# Replacements in an antibody Fv modelled against a regulator of ribonuclease activity B domain-containing protein

The starting design is an antibody Fv with these heavy and light chains: VH: EVQLVESGGGLVQPGGSLRLSCAASGFFVRSSYINWVRQAPGKGLEWVGEIRDRASGGTTHYAESVKGRFTISRDDSKNSLYLQMNSLKTEDTAVYYCARRFLWWDVEDGAGYGLDPWGQGTTVTVSS VL: DIVMTQTPLSLSVTPGQPASISCKSSQSFSESNAELYFNWVLQKPGQSPQRLIYEVSKRDSGVPDRFSGSGSGTDFTLKISRVEAEDVGVYYCMQGLGFVTFGQGTKLEIK

Its target is a regulator of ribonuclease activity B domain-containing protein from Pseudomonadota, or possibly one domain of it: MAVLDVLIATAVSDTDLLRKLDAQGDRFSVPRDVEFLLKSPSADKATVVADFINDHQYGVAIAQGSEDSPSVLVVVNMAIEQHAIQSVSGFMACVCELFGLDYDGWGCVVQAART

Co-folded model of the target and the binder:
Amino acid sequence: MAVLDVLIATAVSDTDLLRKLDAQGDRFSVPRDVEFLLKSPSADKATVVADFINDHQYGVAIAQGSEDSPSVLVVVNMAIEQHAIQSVSGFMACVCELFGLDYDGWGCVVQAART
Amino acid sequence: EVQLVESGGGLVQPGGSLRLSCAASGFFVRSSYINWVRQAPGKGLEWVGEIRDRASGGTTHYAESVKGRFTISRDDSKNSLYLQMNSLKTEDTAVYYCARRFLWWDVEDGAGYGLDPWGQGTTVTVSS
Amino acid sequence: DIVMTQTPLSLSVTPGQPASISCKSSQSFSESNAELYFNWVLQKPGQSPQRLIYEVSKRDSGVPDRFSGSGSGTDFTLKISRVEAEDVGVYYCMQGLGFVTFGQGTKLEIK
């Protein structure tokens, strides 16, 4: 998959998720912990990427998973307005392309304005 | 994969104390609501308490039956939470579960509201 | 506290026949997307509870299409169109509008 195709697919997935959160009544401007999942081919590479993310304060990262299915879980406390979330999600996708990981997207707890 | 694992159950005398642990993998406990639910032998499910995500203030809440005796805490560095149980009574005898309350992710995982996943449970027996 | 009341508390069903479980809430789910917080939970013998149905009617991953949830307001129903031996267990309704509360449970057995 060409790099451009990956980045376009990522942006489409981000928009689709924002639409689902909007349908649940999410207030995008409310900061929350957003989790990003980066699937790794090896535990060593997951550790390298997690250390990189932690060392440069792009988020809080944990290398995790089994030896056959390693990953990096990254948390960023942020609002999810479209510009903000697409920029951070795009960064995670780019890191995955540069280090040979597979970007699996993001998620969060809905921050709905009730009553 | 998202997982919760409870530990720390055992046999304890009335008036004693015990600390349960709930270790998470595949998500950050600080970013989720985590609930404790118990089940006495031959009985239904009873909610015990919850700890909320850090962004929502990290507040703790308890069932009236345990308020003042049980305390939920979180250790972000170990991605774990704890249930400290003091002044234990025989009616506290149960299997104790931790369960994640709702996390919205991409369409295949974390959809909808409710308790998912549940841990395997840890047994607490309070008897003389 | 929101009270969830299940009927029946026990069900004995011949394989292949339908089953129906009712849950009544002391508080209406009719406002503010409240139905998002209504769930059905299944505990099979010797296992931990597992989410079965969320958002009133949405089946969790791996749940067969013979399970269906419906309802609104204060009245909710779980139906199994054709009961199989593997459906044995205790079914709980659950609300998350406030702090979590469960129904009493309905034990499903095979005749």
């Amino acid at each position: 998959m060409a790099v451009l195709d990956v980045l376009i697919a990522t942006a489409v997935s981000d928009t689709d998720l924002l639409r689902k959160l909007d349908a649940q009544g999410d207030r995008f401007s409310v900061p929350r912990d957003v989790e990003f999942l980066l699937k790794s081919p090896s535990a060593d590479k997951a550790t390298v990427v997690a250390d990189f993310i932690n060392d440069h304060q792009y988020g809080v990262a944990i290398a995790q998973g089994s030896e056959d299915s390693p990953s990096v879980l990254v948390v960023v406390n942020m609002a999810i307005e479209q510009h903000a979330i697409q920029s951070v999600s795009g960064f995670m996708a780019c890191v995955c392309e540069l280090f040979g990981l597979d970007y699996d997207g993001w998620g969060c707890v809905v921050q709905a304005a009730r009553t | 994969e998202v997982q919760l694992v409870e530990s720390g159950g055992g046999l304890v005398q009335p008036g004693g104390s015990l600390r349960l642990s709930c270790a998470a993998s595949g998500f950050f406990v600080r970013s989720s609501y985590i609930n404790w639910v118990r089940q006495a032998p031959g009985k239904g499910l009873e909610w015990v308490g919850e700890i909320r995500d850090r962004a929502s203030g990290g507040t703790t809440h308890y069932a009236e039956s345990v308020k003042g005796r049980f305390t939920i805490s979180r250790d972000d560095s170990k991605n774990s939470l704890y249930l400290q149980m003091n002044s234990l009574k025989t009616e506290d005898t149960a299997v104790y579960y931790c369960a994640r309350r709702f996390l919205w992710w991409d369409v295949e995982d974390g959809a909808g509201y409710g308790l998912d996943p549940w841990g395997q449970g840890t047994t607490v027996t309070v008897s003389s | 506290d929101i009270v969830m009341t299940q009927t029946p508390l026990s069900l004995s069903v011949t394989p292949g026949q339908p089953a129906s479980i009712s849950c009544k809430s002391s508080q209406s789910f009719s406002e503010s997307n409240a139905e998002l917080y209504f769930n059905w939970v299944l505990q099979k013998p010797g296992q931990s509870p597992q989410r079965l149905i969320y958002e009133v009617s949405k089946r969790d991953s791996g749940v067969p299409d013979r399970f269906s949830g419906s309802g609104s307001g204060t009245d909710f129903t779980l139906k199994i169109s054709r009961v199989e031996a593997e459906d044995v267990g205790v079914y709980y309704c659950m609300q998350g509008l406030g702090f979590v509360t469960f129904g009493q449970g309905t034990k499903l057995e095979i005749k």

Residues are numbered sequentially along each chain, not by an antibody scheme. In CDR-H1, heavy Phe28 lies against target Ile62, Leu73, Val74 and Val75, and its backbone hydrogen-bonds to target Glu35. Heavy Arg30 and Arg54 form salt bridges with target Asp33. In CDR-H3, heavy Leu103, Trp104 and Tyr113 cover target Cys108 to Val110, while light Leu36 rests on target Gln24. All structures and outcomes here come from computation, not from experiment.

1. The mutant combines heavy L103V and Y113G in CDR-H3, where Leu103 contacts target Val109 and Tyr113 contacts target Val110. Against the running best, here the starting design, it is predicted to bind more weakly. No reliable pose emerges. Both replacements shrink side chains, which may leave the two valines poorly covered.

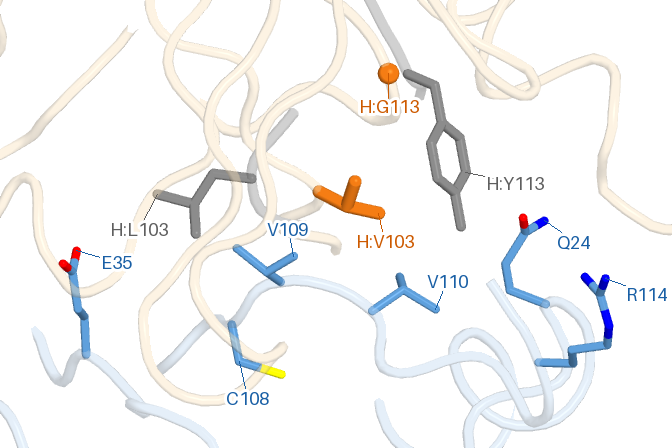
Heavy L103V and Y113G near target Cys108, Val109 and Val110, with old side chains gray, new ones orange and target residues blue. Only one of the repeated predictions is pictured each time, with dashes for its possible hydrogen bonds; the text follows the consensus of the predictions, so the two can differ.

2. Heavy F27Y, S31N and W104N are made together. Phe27 grazes target Glu35 and Leu73, Ser31 hydrogen-bonds to target Asp33, and Trp104 lies against target Cys108. The mutant is expected to bind less tightly than the running best. Its placement is uncertain, and loss of the large indole ring is only one possible cause.

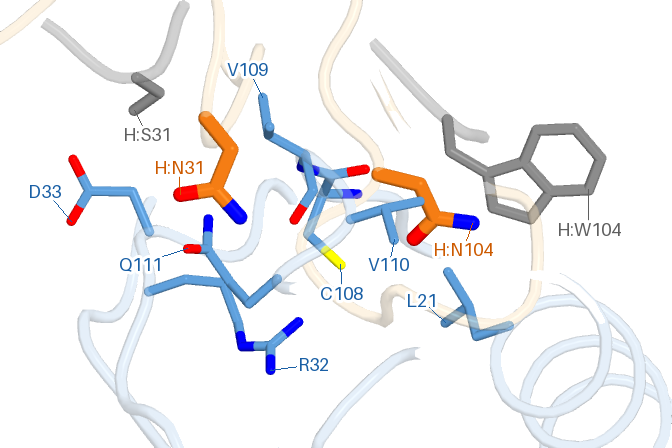
Heavy W104N and S31N, laid onto the earlier pose, with target Asp33 and Cys108.

3. Heavy F27L, F28I and L103I alter the marginal Phe27, the Phe28 ring on the hydrophobic patch around target Val75, and Leu103 beside target Val109. The computed binding call is a loss. The complex cannot be modelled with confidence. All three positions stay hydrophobic, so shape may matter, perhaps the β-branching of the isoleucines.

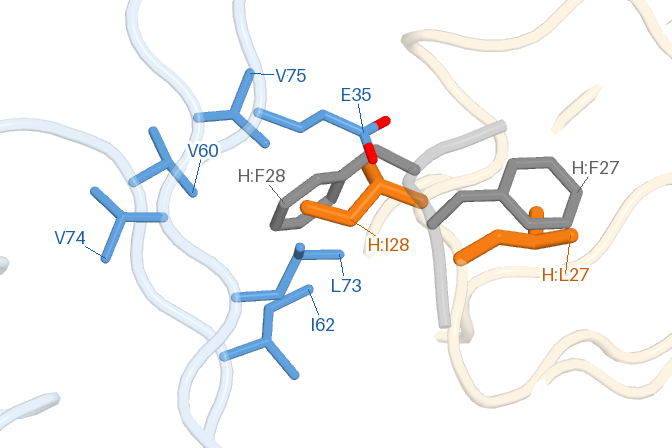
Heavy F28I and F27L with target Glu35, Ile62, Leu73 and Val75.

4. Heavy F27P and R30Y replace Phe27, which skims target Glu35 and Leu73, and Arg30, which pairs with target Asp33. The predicted outcome is a loss of affinity. No dependable contacts can be assigned. Tyrosine cannot supply the positive charge, and proline may distort CDR-H1.

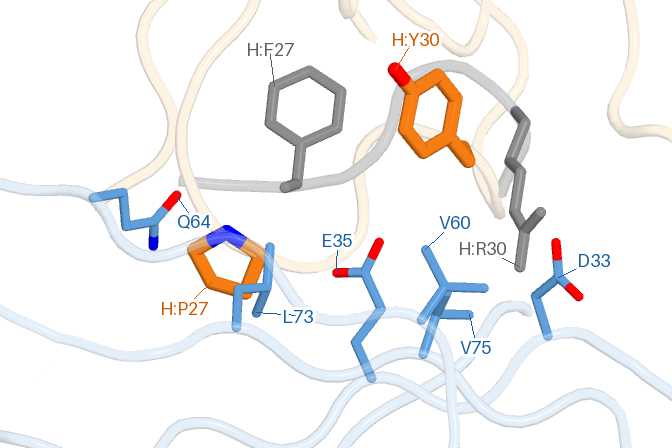
Heavy R30Y and F27P, superposed on the earlier pose, with target Asp33, Glu35 and Leu73.

5. Heavy W105N and D106S change two CDR-H3 residues that only brush target Leu17 and the strand around target Trp106. The mutant is predicted to be much the stronger binder and becomes the running best. Heavy Asn105 hydrogen-bonds to the side chain and backbone of target Ser13, contacts Leu17 and pairs backbone to backbone with Trp106. Heavy Ser106 sits near target Asp104. The pose shifts, bringing heavy Tyr33 and Asp53 onto target Val109 and heavy Ser56 to target Gln111. The smaller residues probably let the loop settle between helix and strand.

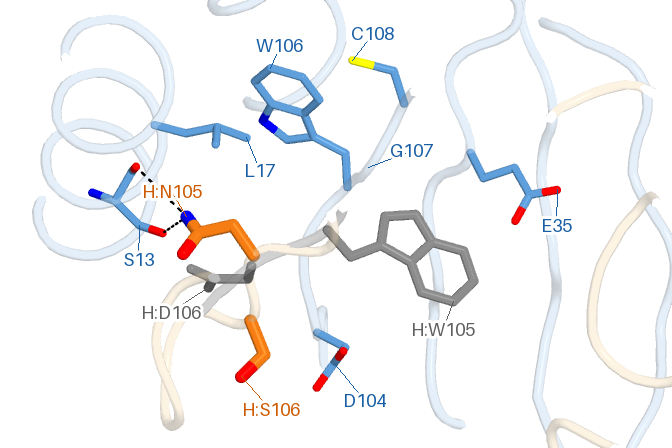
Heavy W105N and D106S with target Ser13, Leu17, Asp104 and Trp106.

6. Heavy S32D replaces a CDR-H1 serine in slight contact with target Val109. Compared with the running best, the mutant has far weaker predicted binding. It adopts no well-defined pose. A carboxylate is probably costly to bury beside the hydrophobic valine.

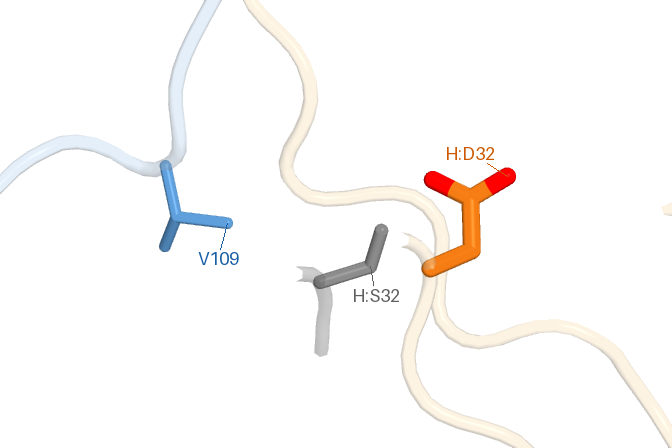
Heavy S32D beside target Val109.

7. Heavy A55G accompanies light E31D and L36I. Heavy Ala55 rests on target Arg32, light Leu36 rests on target Gln24, and light Glu31 has no stable partner. The mutant is expected to bind about as well as the running best and is not kept. Heavy Gly55 loses its contact, light Ile36 scarcely reaches target Gln24, and the heavy Arg54 salt bridge disappears. These contacts may be dispensable, or offset by new ones such as heavy Val107 on target Ala9.

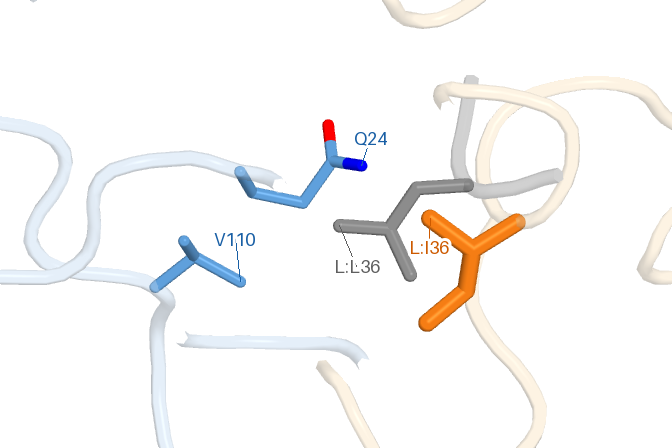
Light L36I with target Gln24 and Val110.

8. Heavy S56L and R100H replace Ser56, hydrogen-bonded to target Gln111, and Arg100, salt-bridged to target Glu35. The computed call is a large loss of binding. The mutant has no trustworthy placement. Histidine is shorter than arginine and mostly neutral, so a broken salt bridge is a plausible cause, although the bulk of leucine may contribute.

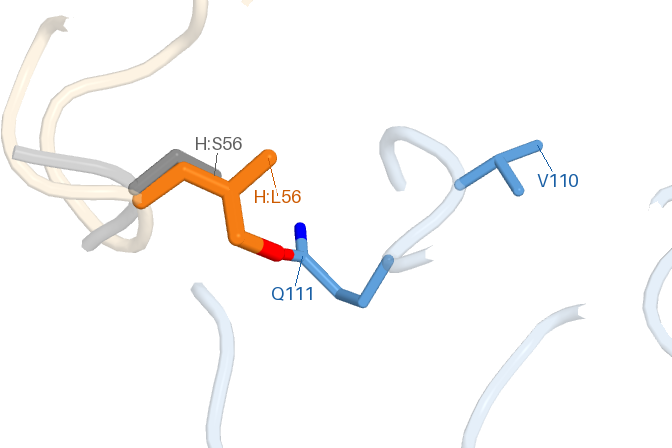
Heavy S56L with target Val110 and Gln111.

9. Heavy F28R, S32D and N105G affect Phe28 on the target's hydrophobic patch, Ser32 near target Val109, and Asn105 at target Ser13. The predicted outcome is a large drop in affinity. The pose is unresolved. S32D is already damaging alone, so any added cost of charge on the patch or of removing the asparagine side chain cannot be separated.

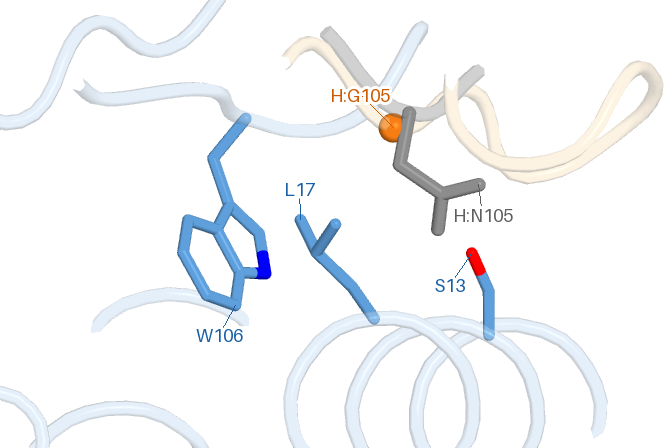
Heavy N105G with target Ser13, Leu17 and Trp106.

10. Heavy S31Y replaces a serine that now lies against target Glu35 and hydrogen-bonds to it. The mutant is modelled as by far the weaker binder. No convincing complex is obtained, suggesting that this site has too little room for an aromatic ring.

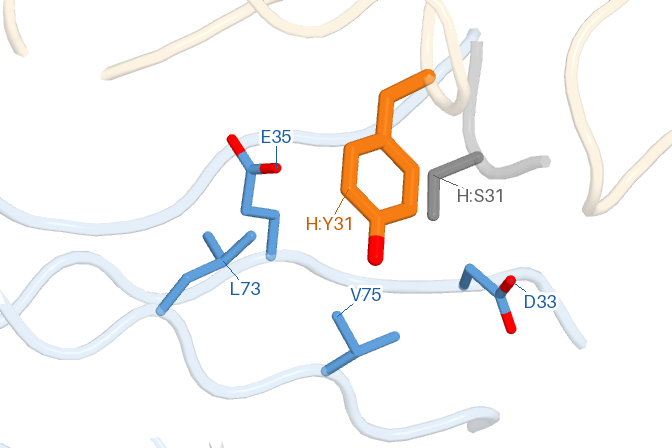
Heavy S31Y with target Asp33, Glu35, Leu73 and Val75.

11. Heavy L103V is paired with heavy A111E. Leu103 now contacts target Leu17 and Leu21 and bonds backbone to backbone with target Cys108, while Ala111 grazes target Lys20. Relative to the running best, predicted binding is much weaker. Heavy Val103 keeps the backbone bond but loses both leucines. Heavy Glu111 gains a salt bridge to target Lys20, while that between heavy Arg100 and target Glu35 is lost. Valine may be too short to reach the helix, though neither replacement is tested alone.

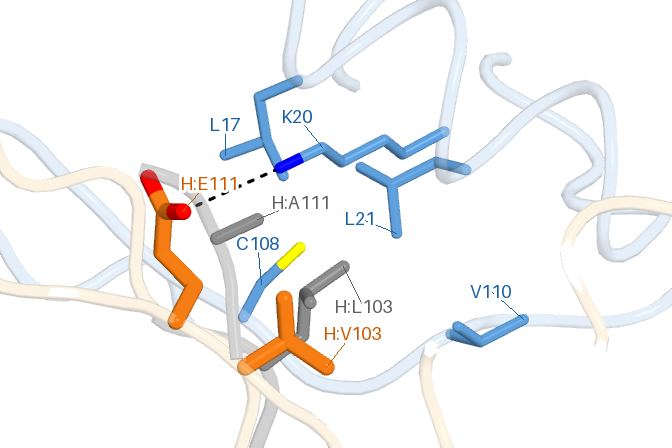
Heavy L103V and A111E with target Leu17, Lys20, Leu21 and Cys108.

12. Heavy F27S, Y33D and R54K change Phe27 near target Glu35, Tyr33 on target Val109, and Arg54, paired with target Asp33. The mutant is expected to bind far less tightly than the running best. Heavy Ser27 gains a hydrogen bond to target Glu35, heavy Lys54 finds no lasting partner, and heavy Val107 loses its backbone bond to target Asp104. The new aspartate lies on target Val109, where burying charge may be a substantial cost.

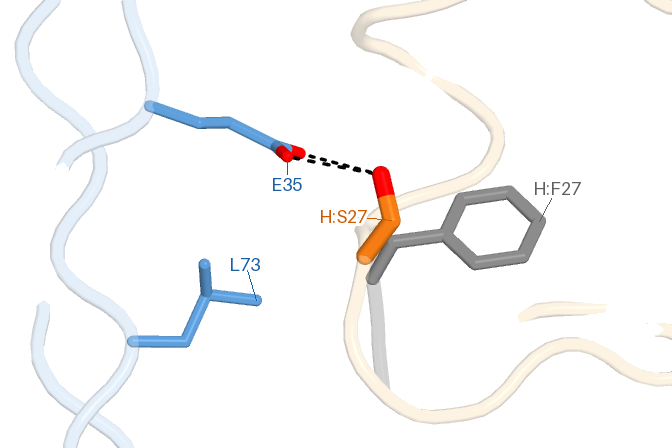
Heavy F27S with target Glu35 and Leu73.

13. Heavy Y113K and light S32G replace a tyrosine covering target Val110 and a serine whose backbone bonds to target Gln24. The modelled binding call is a large loss. Neither new residue holds a contact, and the pose shifts, separating heavy Arg100 and Phe102 from target Glu35. As in mutant 1, removal of the aromatic ring may contribute.

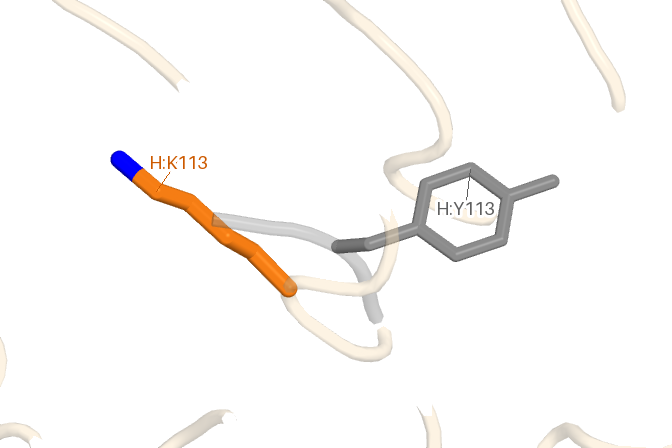
Heavy Y113K, with the old binder laid onto the new pose and no target residue close enough to draw.

14. Light S32Q changes the same CDR-L1 serine, bonded through its backbone to target Gln24. The prediction is essentially no change in affinity, and the running best stands. Light Gln32 keeps that bond and reaches target Ala23, but light Tyr37 releases target Gln24. The two effects may cancel.

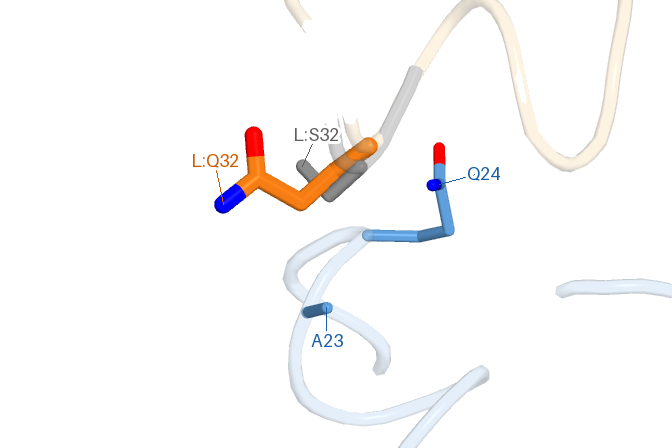
Light S32Q with target Ala23 and Gln24.

15. Heavy F28L replaces the ring lying on target Ile62, Leu73 and Val75. The mutant is computed to be the stronger binder and becomes the running best. Heavy Leu28 retains target Ile62 and Val75 and the backbone bond to Glu35, while the heavy Arg54 salt bridge is lost. The contacts do not explain the gain. Leucine may simply fit the strand surface more easily.

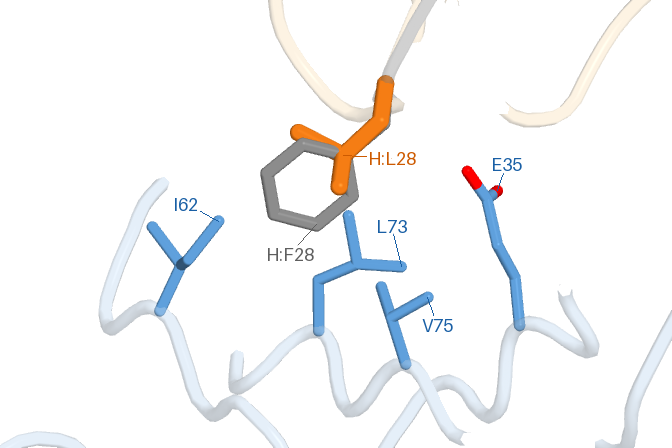
Heavy F28L with target Glu35, Ile62, Leu73 and Val75.

16. Heavy S56G and S106D replace serines hydrogen-bonded to target Gln111 and Asp104, respectively. Mutant and running best are predicted to bind about equally, and the replacements are not kept. Both bonds disappear, and heavy Asp106 sits near the like charge of target Asp104. This tolerance suggests, without proving, that W105N matters more in mutant 5 and that the lost serine bond does not explain mutant 8.

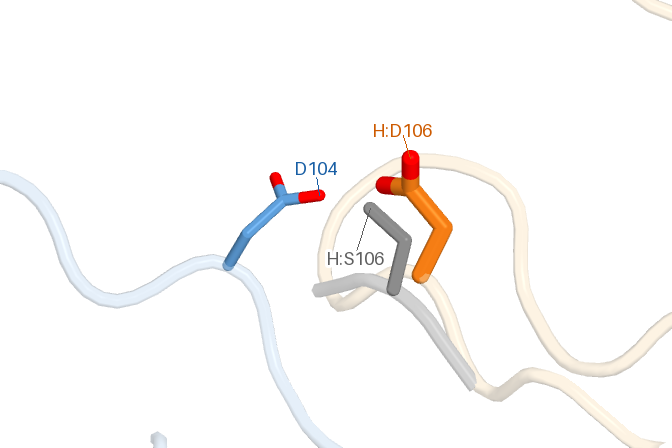
Heavy S106D beside target Asp104.

17. Heavy Y33I and I34M are combined with light N33G. Heavy Tyr33 lies on target Val109, heavy Ile34 has no persistent target contact, and light Asn33 brushes target Gln24. The mutant is expected to bind more tightly than the running best and replaces it. Heavy Ile33 stays on target Val109, heavy Met34 remains out of contact, and light Gly33 takes over the backbone bond to target Gln24 from light Ser32. Heavy Asp53 bonds to target Gln111, and heavy Arg54 regains target Asp33. The loops may seat better, but no single replacement can be credited.

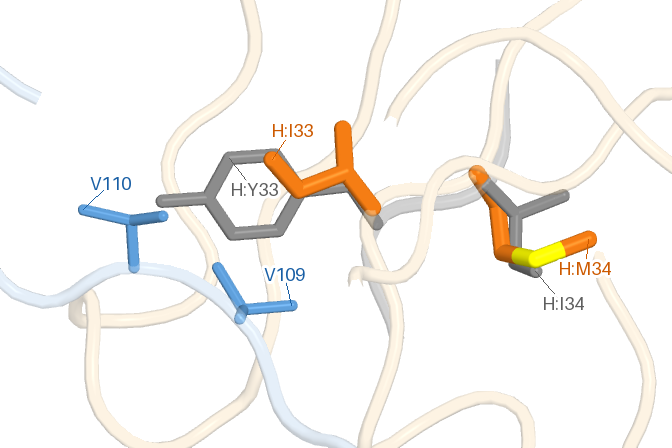
Heavy Y33I and I34M with target Val109 and Val110.

Mutant 17 is the best design overall and is predicted to bind far better than the start. It carries heavy F28L, Y33I, I34M, W105N and D106S, together with light N33G: VH: EVQLVESGGGLVQPGGSLRLSCAASGFLVRSSIMNWVRQAPGKGLEWVGEIRDRASGGTTHYAESVKGRFTISRDDSKNSLYLQMNSLKTEDTAVYYCARRFLWNSVEDGAGYGLDPWGQGTTVTVSS VL: DIVMTQTPLSLSVTPGQPASISCKSSQSFSESGAELYFNWVLQKPGQSPQRLIYEVSKRDSGVPDRFSGSGSGTDFTLKISRVEAEDVGVYYCMQGLGFVTFGQGTKLEIK

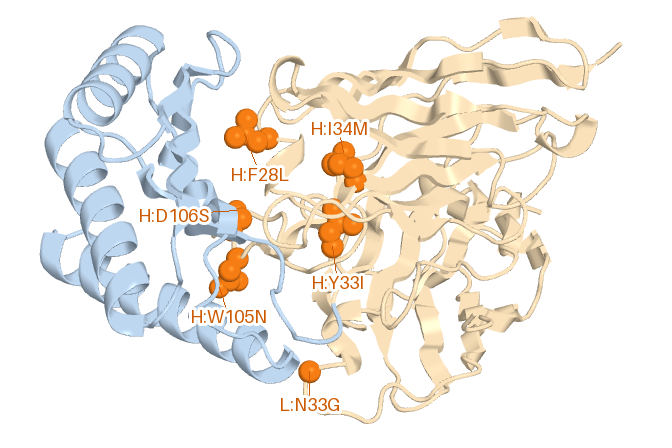
The final complex, with the target pale blue, the binder pale orange and side chains that differ from the start as orange spheres.

The predictions favor a CDR-H3 that bonds through its backbone to the target strand from Asp104 to Cys108 while reaching the neighboring helix. Heavy Leu103 supplies the length to meet target Leu17 and Leu21, and a compact, polar heavy Asn105 engages target Ser13. Hydrophobic side chains suit the target's valines: leucine at heavy 28 for Val75, isoleucine at heavy 33 for Val109, and tyrosine at heavy 113 for Val110. Heavy Phe102 and Trp104 add aromatic cover on the strands.

Around the acidic target Asp33 and Glu35, the favored designs keep heavy Arg30 and Arg100 and a small hydrogen-bonding residue at heavy 31. They also retain a backbone bond from light CDR-L1 to target Gln24. The contacts of heavy Arg54, Ser56 and Ser106 appear less essential.

The predictions most clearly disfavor a bulky ring at heavy 31 and an acid at heavy 32. On the less direct evidence of combined replacements, they also disfavor an acid at heavy 33, β-branched residues at heavy 103, and removal of heavy Arg30, Arg100 or Tyr113.